A tyrosine on a helix near the end of the target's chain is the landmark of this site. Around it lie hydrophobic strand residues and another helix bearing two arginines and a histidine. The target is a bacterial RelE/ParE family toxin from a type II toxin-antitoxin system, and the binder is a 117-residue nanobody.

Target sequence: MKYQVILSKAIRRHLNRLPGNVRNIARQQIISLSEQPRPGNAKELEGHPEHYRMWIMGKFRLVWYISEDEQSVDILYVGPKSPELYAYLGLSRTESDSR

Starting binder: QVQLQESGGGLVQPGGSLRLSCAASGSIDDIINNGWYRQAPGKQRELVAAISLVGLPNYADSVKGRFTISRDNAKNTVYLQMNSLKPEDTAVYYCTAFDIEKLLVYWGQGTQVTVSS

In silico complex, binder last:
């Protein structure tokens, strides 16, 4: 079973400008999401079902969404992590009551 | 380098509807996410809705089922359809645009929405 990975022009352009090692690792991870969209090193964003992120080389992030209905993986961000990144993406962590 | 202009705010009765518009201009090629935030008097600014480049929406729990975000790429305009409005929706609404290259968010100047009987 294979997922279609969707990578928009703006995100692709930014990916191509990342430092060489980060860019190469990010490309490999993105390709791999087509066969395993929930790899073991991915974490689901709290409060945002089917939204995932992974670390790339410590200070970079890959963020994606999985649509089981469309069998697709939408790449939402690839690049450096800033303190405000998830807020900028509209994916800020929702504080849960003691659960 | 990006200018955002909101419109469509106003005074409406509870249960009514409004449609906000946000026209974007300038250097928009690196914008990967658009959103709407609101701020009521004495409260912190909060996310209302966001939409990705592929059209994937995300909503605050308090507006799910009542508000709909959408984008017209041909017009570079983002919309917020607000239905079943409540007094607690009263706030200044701001549209936003996230630039992936600059790693910053552009903000509009805001449009007032007032829901009162």
């Amino acid at each position: 079973m294979k997922y279609q990975v969707i990578l928009s022009k703006a995100i692709r352009r930014h990916l191509n400008r990342l430092p060489g090692n980060v860019r190469n690792i990010a490309r490999q991870q993105i390709i791999s999401l087509s066969e395993q969209p929930r790899p073991g090193n991915a974490k689901e964003l709290e409060g945002h079902p089917e939204h995932y992120r992974m670390w790339i080389m410590g200070k970079f992030r890959l963020v994606w969404y999985i649509s089981e209905d469309e069998q697709s993986v939408d790449i939402l961000y690839v690049g450096p992590k800033s303190p405000e990144l998830y807020a900028y993406l509209g994916l800020s962590r929702t504080e849960s009551d003691s659960r | 380098q990006v200018q955002l202009q909101e419109s469509g705010g106003g005074l409406v009765q509870p249960g009514g509807s409004l449609r906000l518009s946000c026209a974007a201009s300038g250097s928009i090629d690196d914008i990967i996410n658009n959103g709407w935030y609101r701020q009521a008097p004495g409260k912190q600014r909060e996310l209302v809705a966001a939409i990705s480049l592929v059209g994937l929406p995300n909503y605050a729990d308090s507006v799910k089922g009542r508000f709909t975000i959408s984008r017209d790429n041909a017009k570079n305009t983002v919309y917020l359809q607000m239905n079943s409005l409540k007094p607690e929706d009263t706030a200044v609404y701001y549209c936003t645009a996230f630039d992936i290259e600059k790693l910053l968010v552009y903000w509009g100047q805001g449009t007032q929405v007032t829901v009162s009987s």

Every structure and every shift in binding here comes from computation, not measurement. Numbering runs sequentially along each chain, with no antibody scheme. Mutated residues are always the binder's, and the partners they touch are the target's. Each trial is compared with the parent, the best design so far.

In CDR2, Gly55 has no steady partner, while Asn58 hydrogen-bonds to the target's His48. Would G55R with N58H tighten or loosen the grip?

Prediction: Loosen it, greatly. His58 keeps the bond and rests against His48, Arg55 finds no lasting partner, and binder Leu56 loses Leu76. That lost hydrophobic contact may contribute.

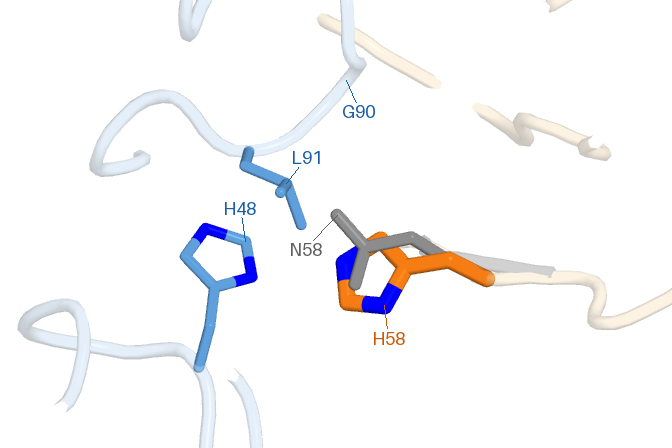
N58H near His48, Gly90 and Leu91, with the old side chain gray, the new one orange and target residues blue. Throughout, dashed lines are the polar contacts of just the one model drawn; the text counts only contacts that most of the models share.

In CDR1, Asp29 makes a backbone hydrogen bond to Arg13 and Asp30 a salt bridge to it, while CDR2's Ala50 grazes Leu89 and Gly90. How would you rate D29S, D30F and A50G?

Prediction: Very harmful, most likely. The variant cannot be placed reliably on the target. Removing both acids beside an arginine is one plausible cause.

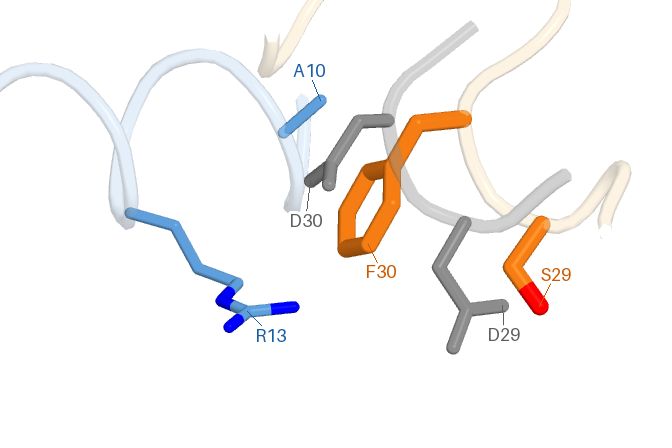
D30F and D29S beside target Ala10 and Arg13.

Near Asp29 and its bond to Arg13, binder Ile32 brushes Ala10, Ile11, Leu76, Tyr77 and Leu89. What's the binding verdict on D29N with I32L?

Prediction: Unfavorable, with much weaker binding. Asn29 keeps the backbone bond and Leu32 settles against Ile11, so the contacts leave this loss unexplained.

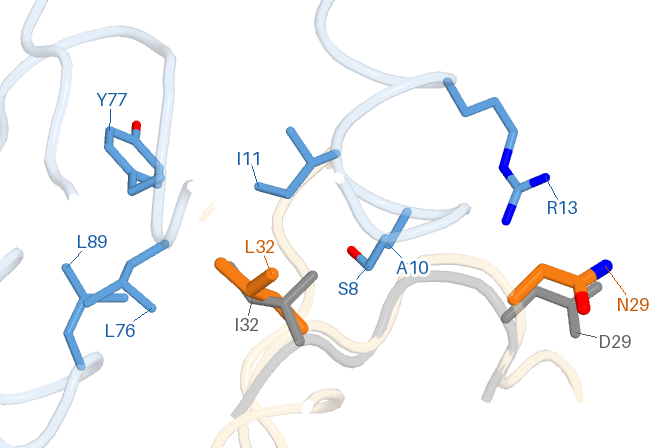
I32L and D29N among target residues including Ile11, Arg13 and Tyr77.

Ala50 skims Leu89 and Gly90, and CDR2's Leu56 lies against His51, Tyr65 and Leu76. Will the target be bound less tightly after A50G and L56V?

Prediction: Yes, far less tightly. Gly50 only grazes Gly90, and Val56 keeps Tyr65 but trades its other partners for Asp74. Although binder Asn58 gains Leu91, the smaller residues probably cover less hydrophobic surface.

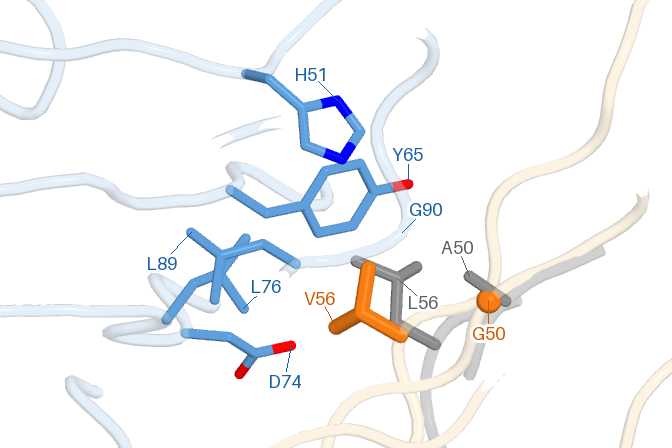
L56V and A50G with target His51, Tyr65, Asp74, Leu76, Leu89 and Gly90.

Leu53 in CDR2 hardly reaches Ser8 and Ala10, Gly55 is unengaged, and Leu103 in CDR3 leans on Tyr77. Would L53N, G55R and L103Q count as affinity maturation?

Prediction: Yes, they mature affinity, and this variant becomes the parent. Asn53 meets Ser8 with a hydrogen bond, while Gln103 bonds to Tyr77 and touches Pro80. Arg55 stays unengaged, and binder Asn58 loses its His48 bond. Amides may suit these hydroxyl-bearing partners better than leucines do, though no mutation is tested alone.

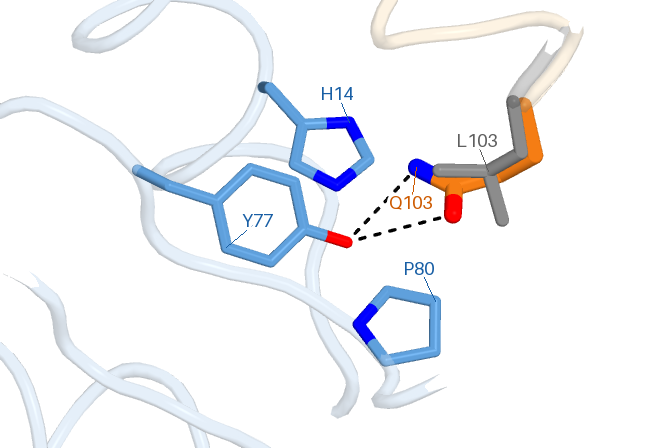
L103Q beside target His14, Tyr77 and Pro80.

Asn33 in CDR1 touches Leu89 and bonds to its backbone, while Pro57 in CDR2 has no regular partner. How would you characterize the effect of N33F with P57L?

Prediction: Favorable. Binding improves, and both mutations carry forward. Phe33 nestles against Tyr77, Leu85 and the landmark Tyr88, and Leu57 meets Leu76 and Leu89. The binder shifts, bringing its Leu47 and Ala50 onto Tyr88 and breaking its Tyr37 bond to the Ala87 backbone. Broader hydrophobic burial probably outweighs the lost bonds.

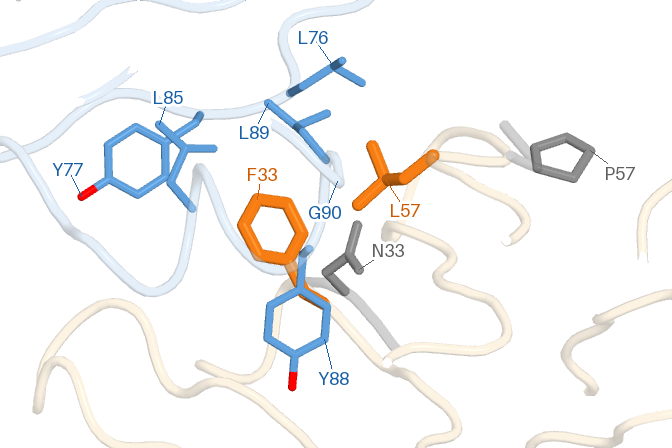
N33F and P57L with target Leu76, Tyr77, Leu85, Tyr88 and Leu89.

With Phe33 on Tyr77, Leu85 and Tyr88, the parent's Arg55 now bonds to His51 and lies along Tyr65 and Leu76. Would F33Q with R55L tighten or loosen the grip?

Prediction: Loosen it. Gln33 bonds to the Leu89 backbone, Leu55 holds nothing steadily, and the binder shifts its Leu47 and Ala50 off Tyr88. The polar bond seems a poor exchange for the packing surrendered.

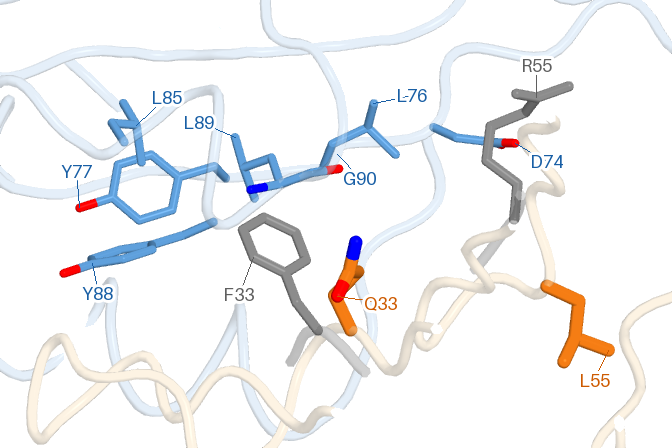
F33Q and R55L near target Leu76, Tyr77, Tyr88 and Leu89.

The parent's Arg55 still meets His51, Tyr65 and Leu76. In CDR3, Glu101 bonds to His14 and pairs with Arg17, while Val105 touches Glu84. How do R55G, E101D and V105T rate?

Prediction: Severely harmful, most likely. Asp101 keeps the salt bridge but loses His14, Gly55 disengages, and Thr105 only skims the surface. Binder Leu57 also loses Leu76 and Leu89, so the damage may be spread across both loops.

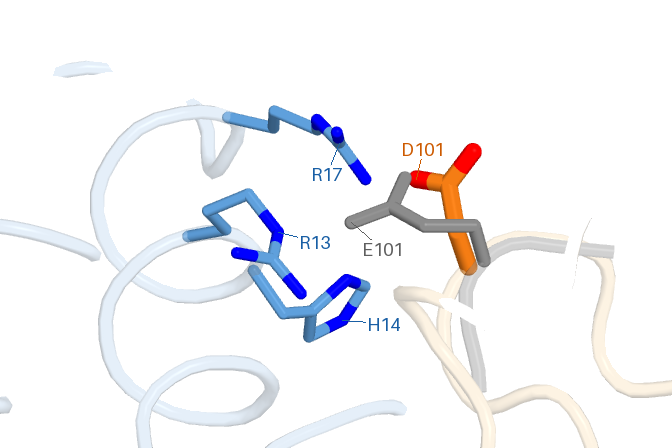
E101D beside target Arg13, His14 and Arg17.

In this parent, Ile32 rests on Tyr77 and Asn58 on Leu89. What's the verdict on I32V with N58H?

Prediction: Favorable, with stronger binding, and both join the parent. Val32 fits against Ala10 and Ile11. His58 bonds to His48 and the Leu89 backbone while contacting Gly90. N58H also appears in the first trial's unfavorable variant, so its value may depend on the pose or its companion mutations.

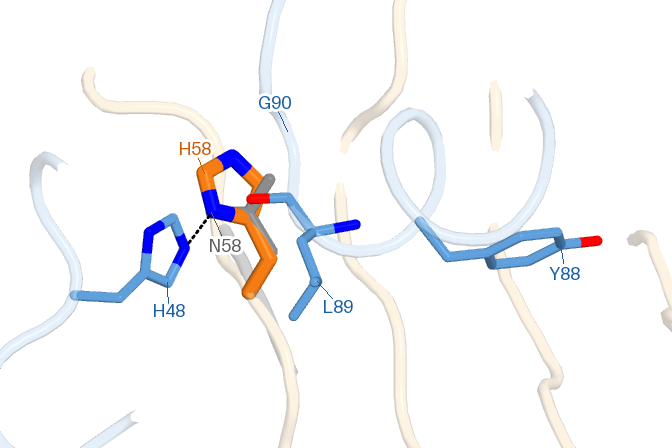
N58H with target His48, Tyr88, Leu89 and Gly90.

In CDR3, Ala97 grazes Tyr88, and Ile100 sits against His14 and Tyr77. Will the target be bound less tightly after A97F and I100L?

Prediction: Yes, far less tightly. No dependable binding arrangement emerges, so there are no contacts to read. The added ring or the altered branching might disturb the shape of CDR3.

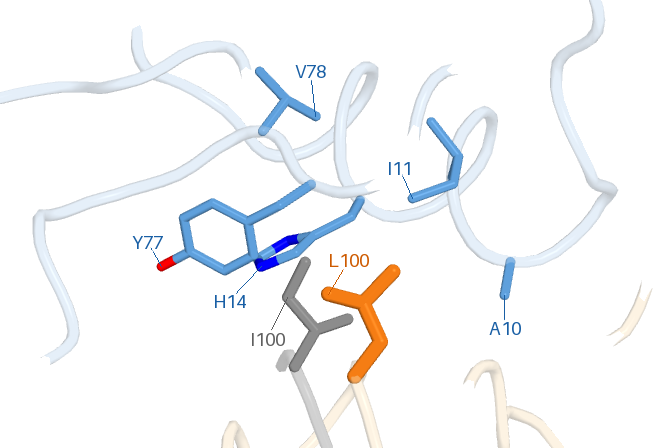
I100L among target Ala10, Ile11, His14, Tyr77 and Val78.

Asp29 still has its backbone bond to Arg13, and CDR2's Ser52 just reaches Leu76. Would D29E with S52I mature affinity?

Prediction: No, they erode it sharply. Glu29 adds contact with Arg13, Ile52 meets Leu76 and Leu89, and new salt bridges form elsewhere. However, binder Phe33 loses Tyr77, Val54 loses Ser8, and Arg55 loses Tyr65. The added bulk may unsettle the existing fit.

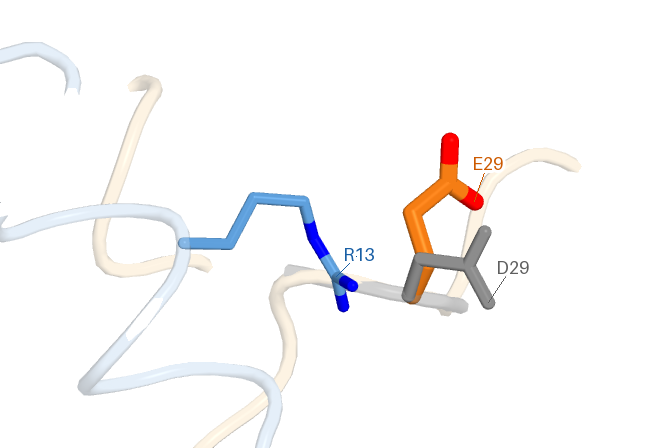
D29E beside target Arg13.

Ala50 rests on Tyr88, while Arg55 now stretches along Tyr65 and Leu76 and forms a salt bridge with Asp74. How would you characterize A50T with R55G?

Prediction: Unfavorable, and binding suffers badly. Thr50 adds a bond to the Tyr88 backbone, but Gly55 has no steady partner, and binder His58 loses its His48 bond. Removing the arginine is a likely contributor, since both variants carrying R55G fare much worse than their parents.

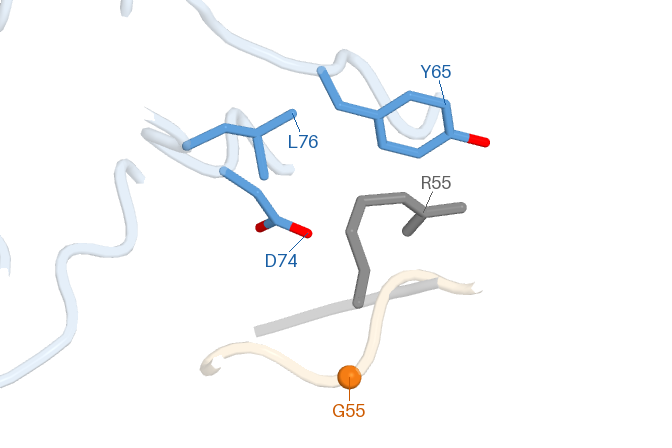
R55G with target Tyr65, Asp74 and Leu76.

Phe33 lies among Tyr77, Leu85 and Tyr88, Val54 touches Ser8, and Leu57 covers Leu76 and Leu89. Would F33D, V54G and L57F tighten or loosen the grip?

Prediction: Loosen it, by a wide margin. Asp33 keeps only Tyr88, neither Gly54 nor Phe57 stays engaged, and binder Leu47 and Ala50 leave Tyr88. A charge probably suits this hydrophobic patch poorly, and a ring may not fit where Leu57 does.

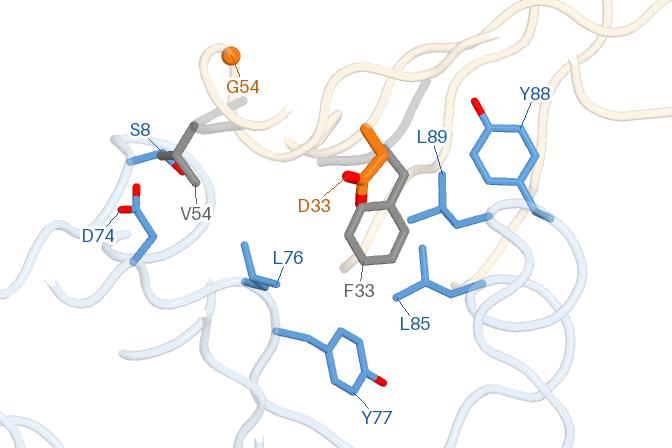
F33D and V54G near target Ser8, Tyr77, Leu85 and Tyr88.

Asn53 now simply rests against Ser8, with Leu57 on Leu76 and Leu89. How would you rate N53D with L57V?

Prediction: Very harmful, most likely. Asp53 hydrogen-bonds to Ser8, but Val57 loses both leucines, and binder His58 loses its bond to the Leu89 backbone. Valine may be too short to reach, though the new charge could also matter.

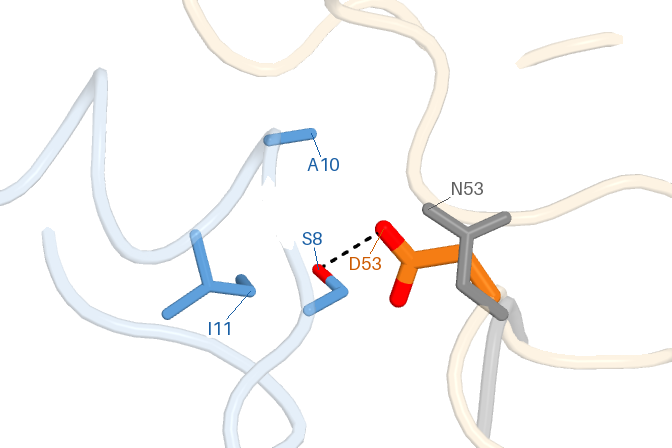
N53D beside target Ser8, Ala10 and Ile11.

Asp30 pairs with Arg13, Arg55 pairs with Asp74, and Ala97 brushes Tyr88. What's the verdict on D30N, R55K and A97Y?

Prediction: Unfavorable, with weaker binding. Asn30 hydrogen-bonds to Arg13, Lys55 keeps Tyr65 and Leu76 but exchanges Asp74 for a bond to His51, and Tyr97 still only brushes Tyr88. Trading salt bridges for hydrogen bonds is the probable cost.

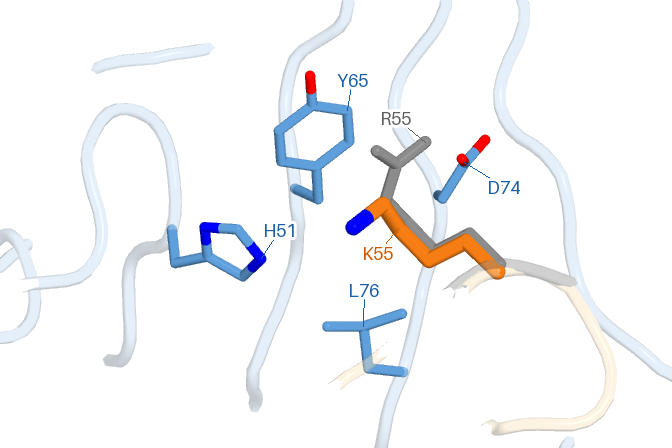
R55K with target His51, Tyr65, Asp74 and Leu76.

Asp29 has its backbone bond to Arg13, and Val105 leans on Glu84. Will the target be bound less tightly after D29Q and V105K?

Prediction: No, about equally tightly, and the parent stays. Gln29 keeps the bond and lies against Arg13, while Lys105 forms a salt bridge with Glu84 and reaches Tyr88. The new ion pair may do little more than repay the cost of displacing water, or the two mutations may cancel.

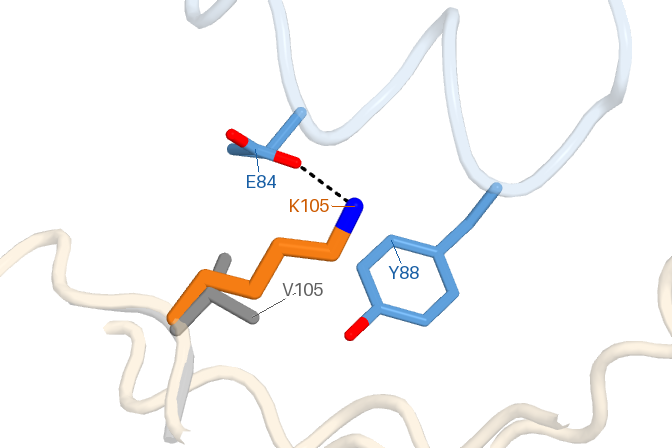
V105K beside target Glu84 and Tyr88.

Gly35 in CDR1 scarcely meets Tyr88, while Phe98 in CDR3 presses on Glu84 and Tyr88. Would G35A with F98M count as affinity maturation?

Prediction: No, affinity erodes greatly. Ala35 and Met98 both contact Tyr88, but Met98 misses Glu84, and binder His58 and Gln103 lose their bonds to His48 and Ser82. An extra methyl may crowd the tyrosine, or methionine may be a poor substitute for a flat ring.

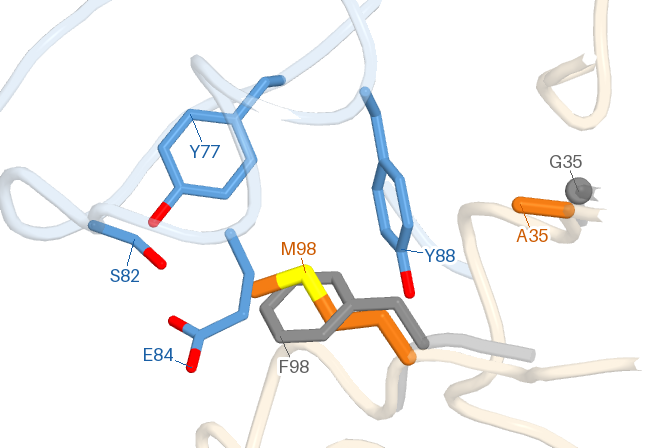
F98M and G35A with target Tyr77, Ser82, Glu84 and Tyr88.

Asp29 and Asp30 hold Arg13 by a backbone bond and a salt bridge. How would you characterize D29Q with D30P?

Prediction: Unfavorable, and binding suffers. Both new residues only graze Arg13, while binder Glu101 pairs with it and gives up its His14 bond. Since D29Q is tolerated alongside V105K, suspicion falls on the proline, which removes a charge and constrains the backbone.

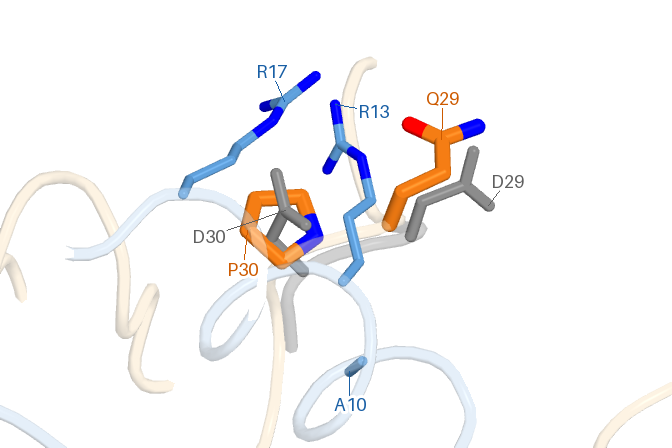
D30P and D29Q beside target Ala10, Arg13 and Arg17.

Ala50 sits on Tyr88, Phe98 on Glu84 and Tyr88, and Glu101 engages His14 and Arg17. Would A50S, F98E and E101S tighten or loosen the grip?

Prediction: Loosen it, drastically. The variant finds no trustworthy position on the target. Plausibly, Glu98 is repelled by Glu84, Tyr88 loses hydrophobic cover, and Ser101 cannot replace the salt bridge.

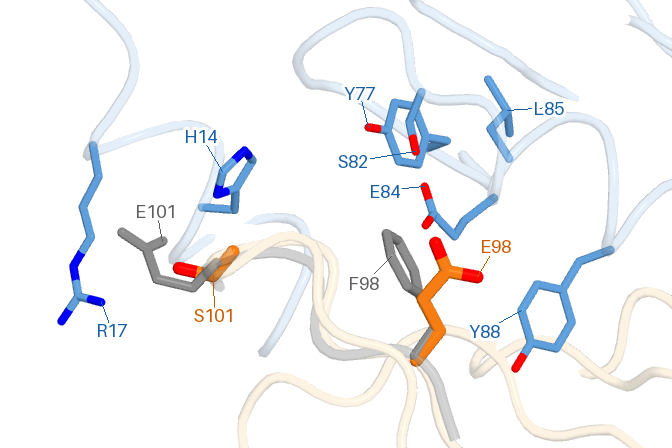
E101S and F98E laid onto the parent's pose, near target His14, Arg17, Glu84 and Tyr88.

The best design overall comes from the ninth trial and carries I32V, N33F, L53N, G55R, P57L, N58H and L103Q. Its interface is modelled with confidence, and it is predicted to bind far better than the starting binder.

Final binder: QVQLQESGGGLVQPGGSLRLSCAASGSIDDIVFNGWYRQAPGKQRELVAAISNVRLLHYADSVKGRFTISRDNAKNTVYLQMNSLKPEDTAVYYCTAFDIEKQLVYWGQGTQVTVSS

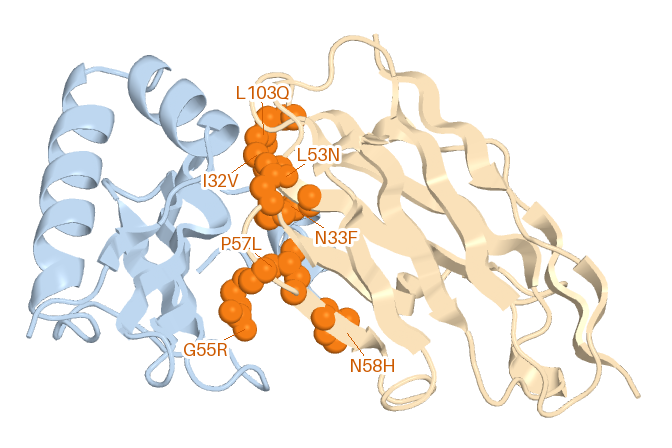
The final complex, with the target pale blue, the binder pale orange and side chains that differ from the start as orange spheres.

So what does this target want from a binder? Mutations always come in groups here, so each position's role is an inference. The predictions favor a hydrophobic enclosure for target Tyr88, with binder Phe33 and Phe98 supplying rings and Leu47 and Ala50 alongside. They favor leucine at binder position 57 against target Leu76 and Leu89, and branched Val32 and Ile100 against the helix bearing target Ile11 and His14.

Around that core, they favor matched polar groups: binder acids at 30 and 101 for target Arg13 and Arg17, arginine at 55 for target Tyr65 and Asp74, and amides at 53 and 103 for target Ser8 and Tyr77. In the final pose, histidine at 58 suits target His48 and the Leu89 backbone. They disfavor replacing the core rings with polar residues, removing the salt bridges and trimming engaged CDR2 side chains. An added contact is no guarantee of better predicted binding, especially when it displaces others.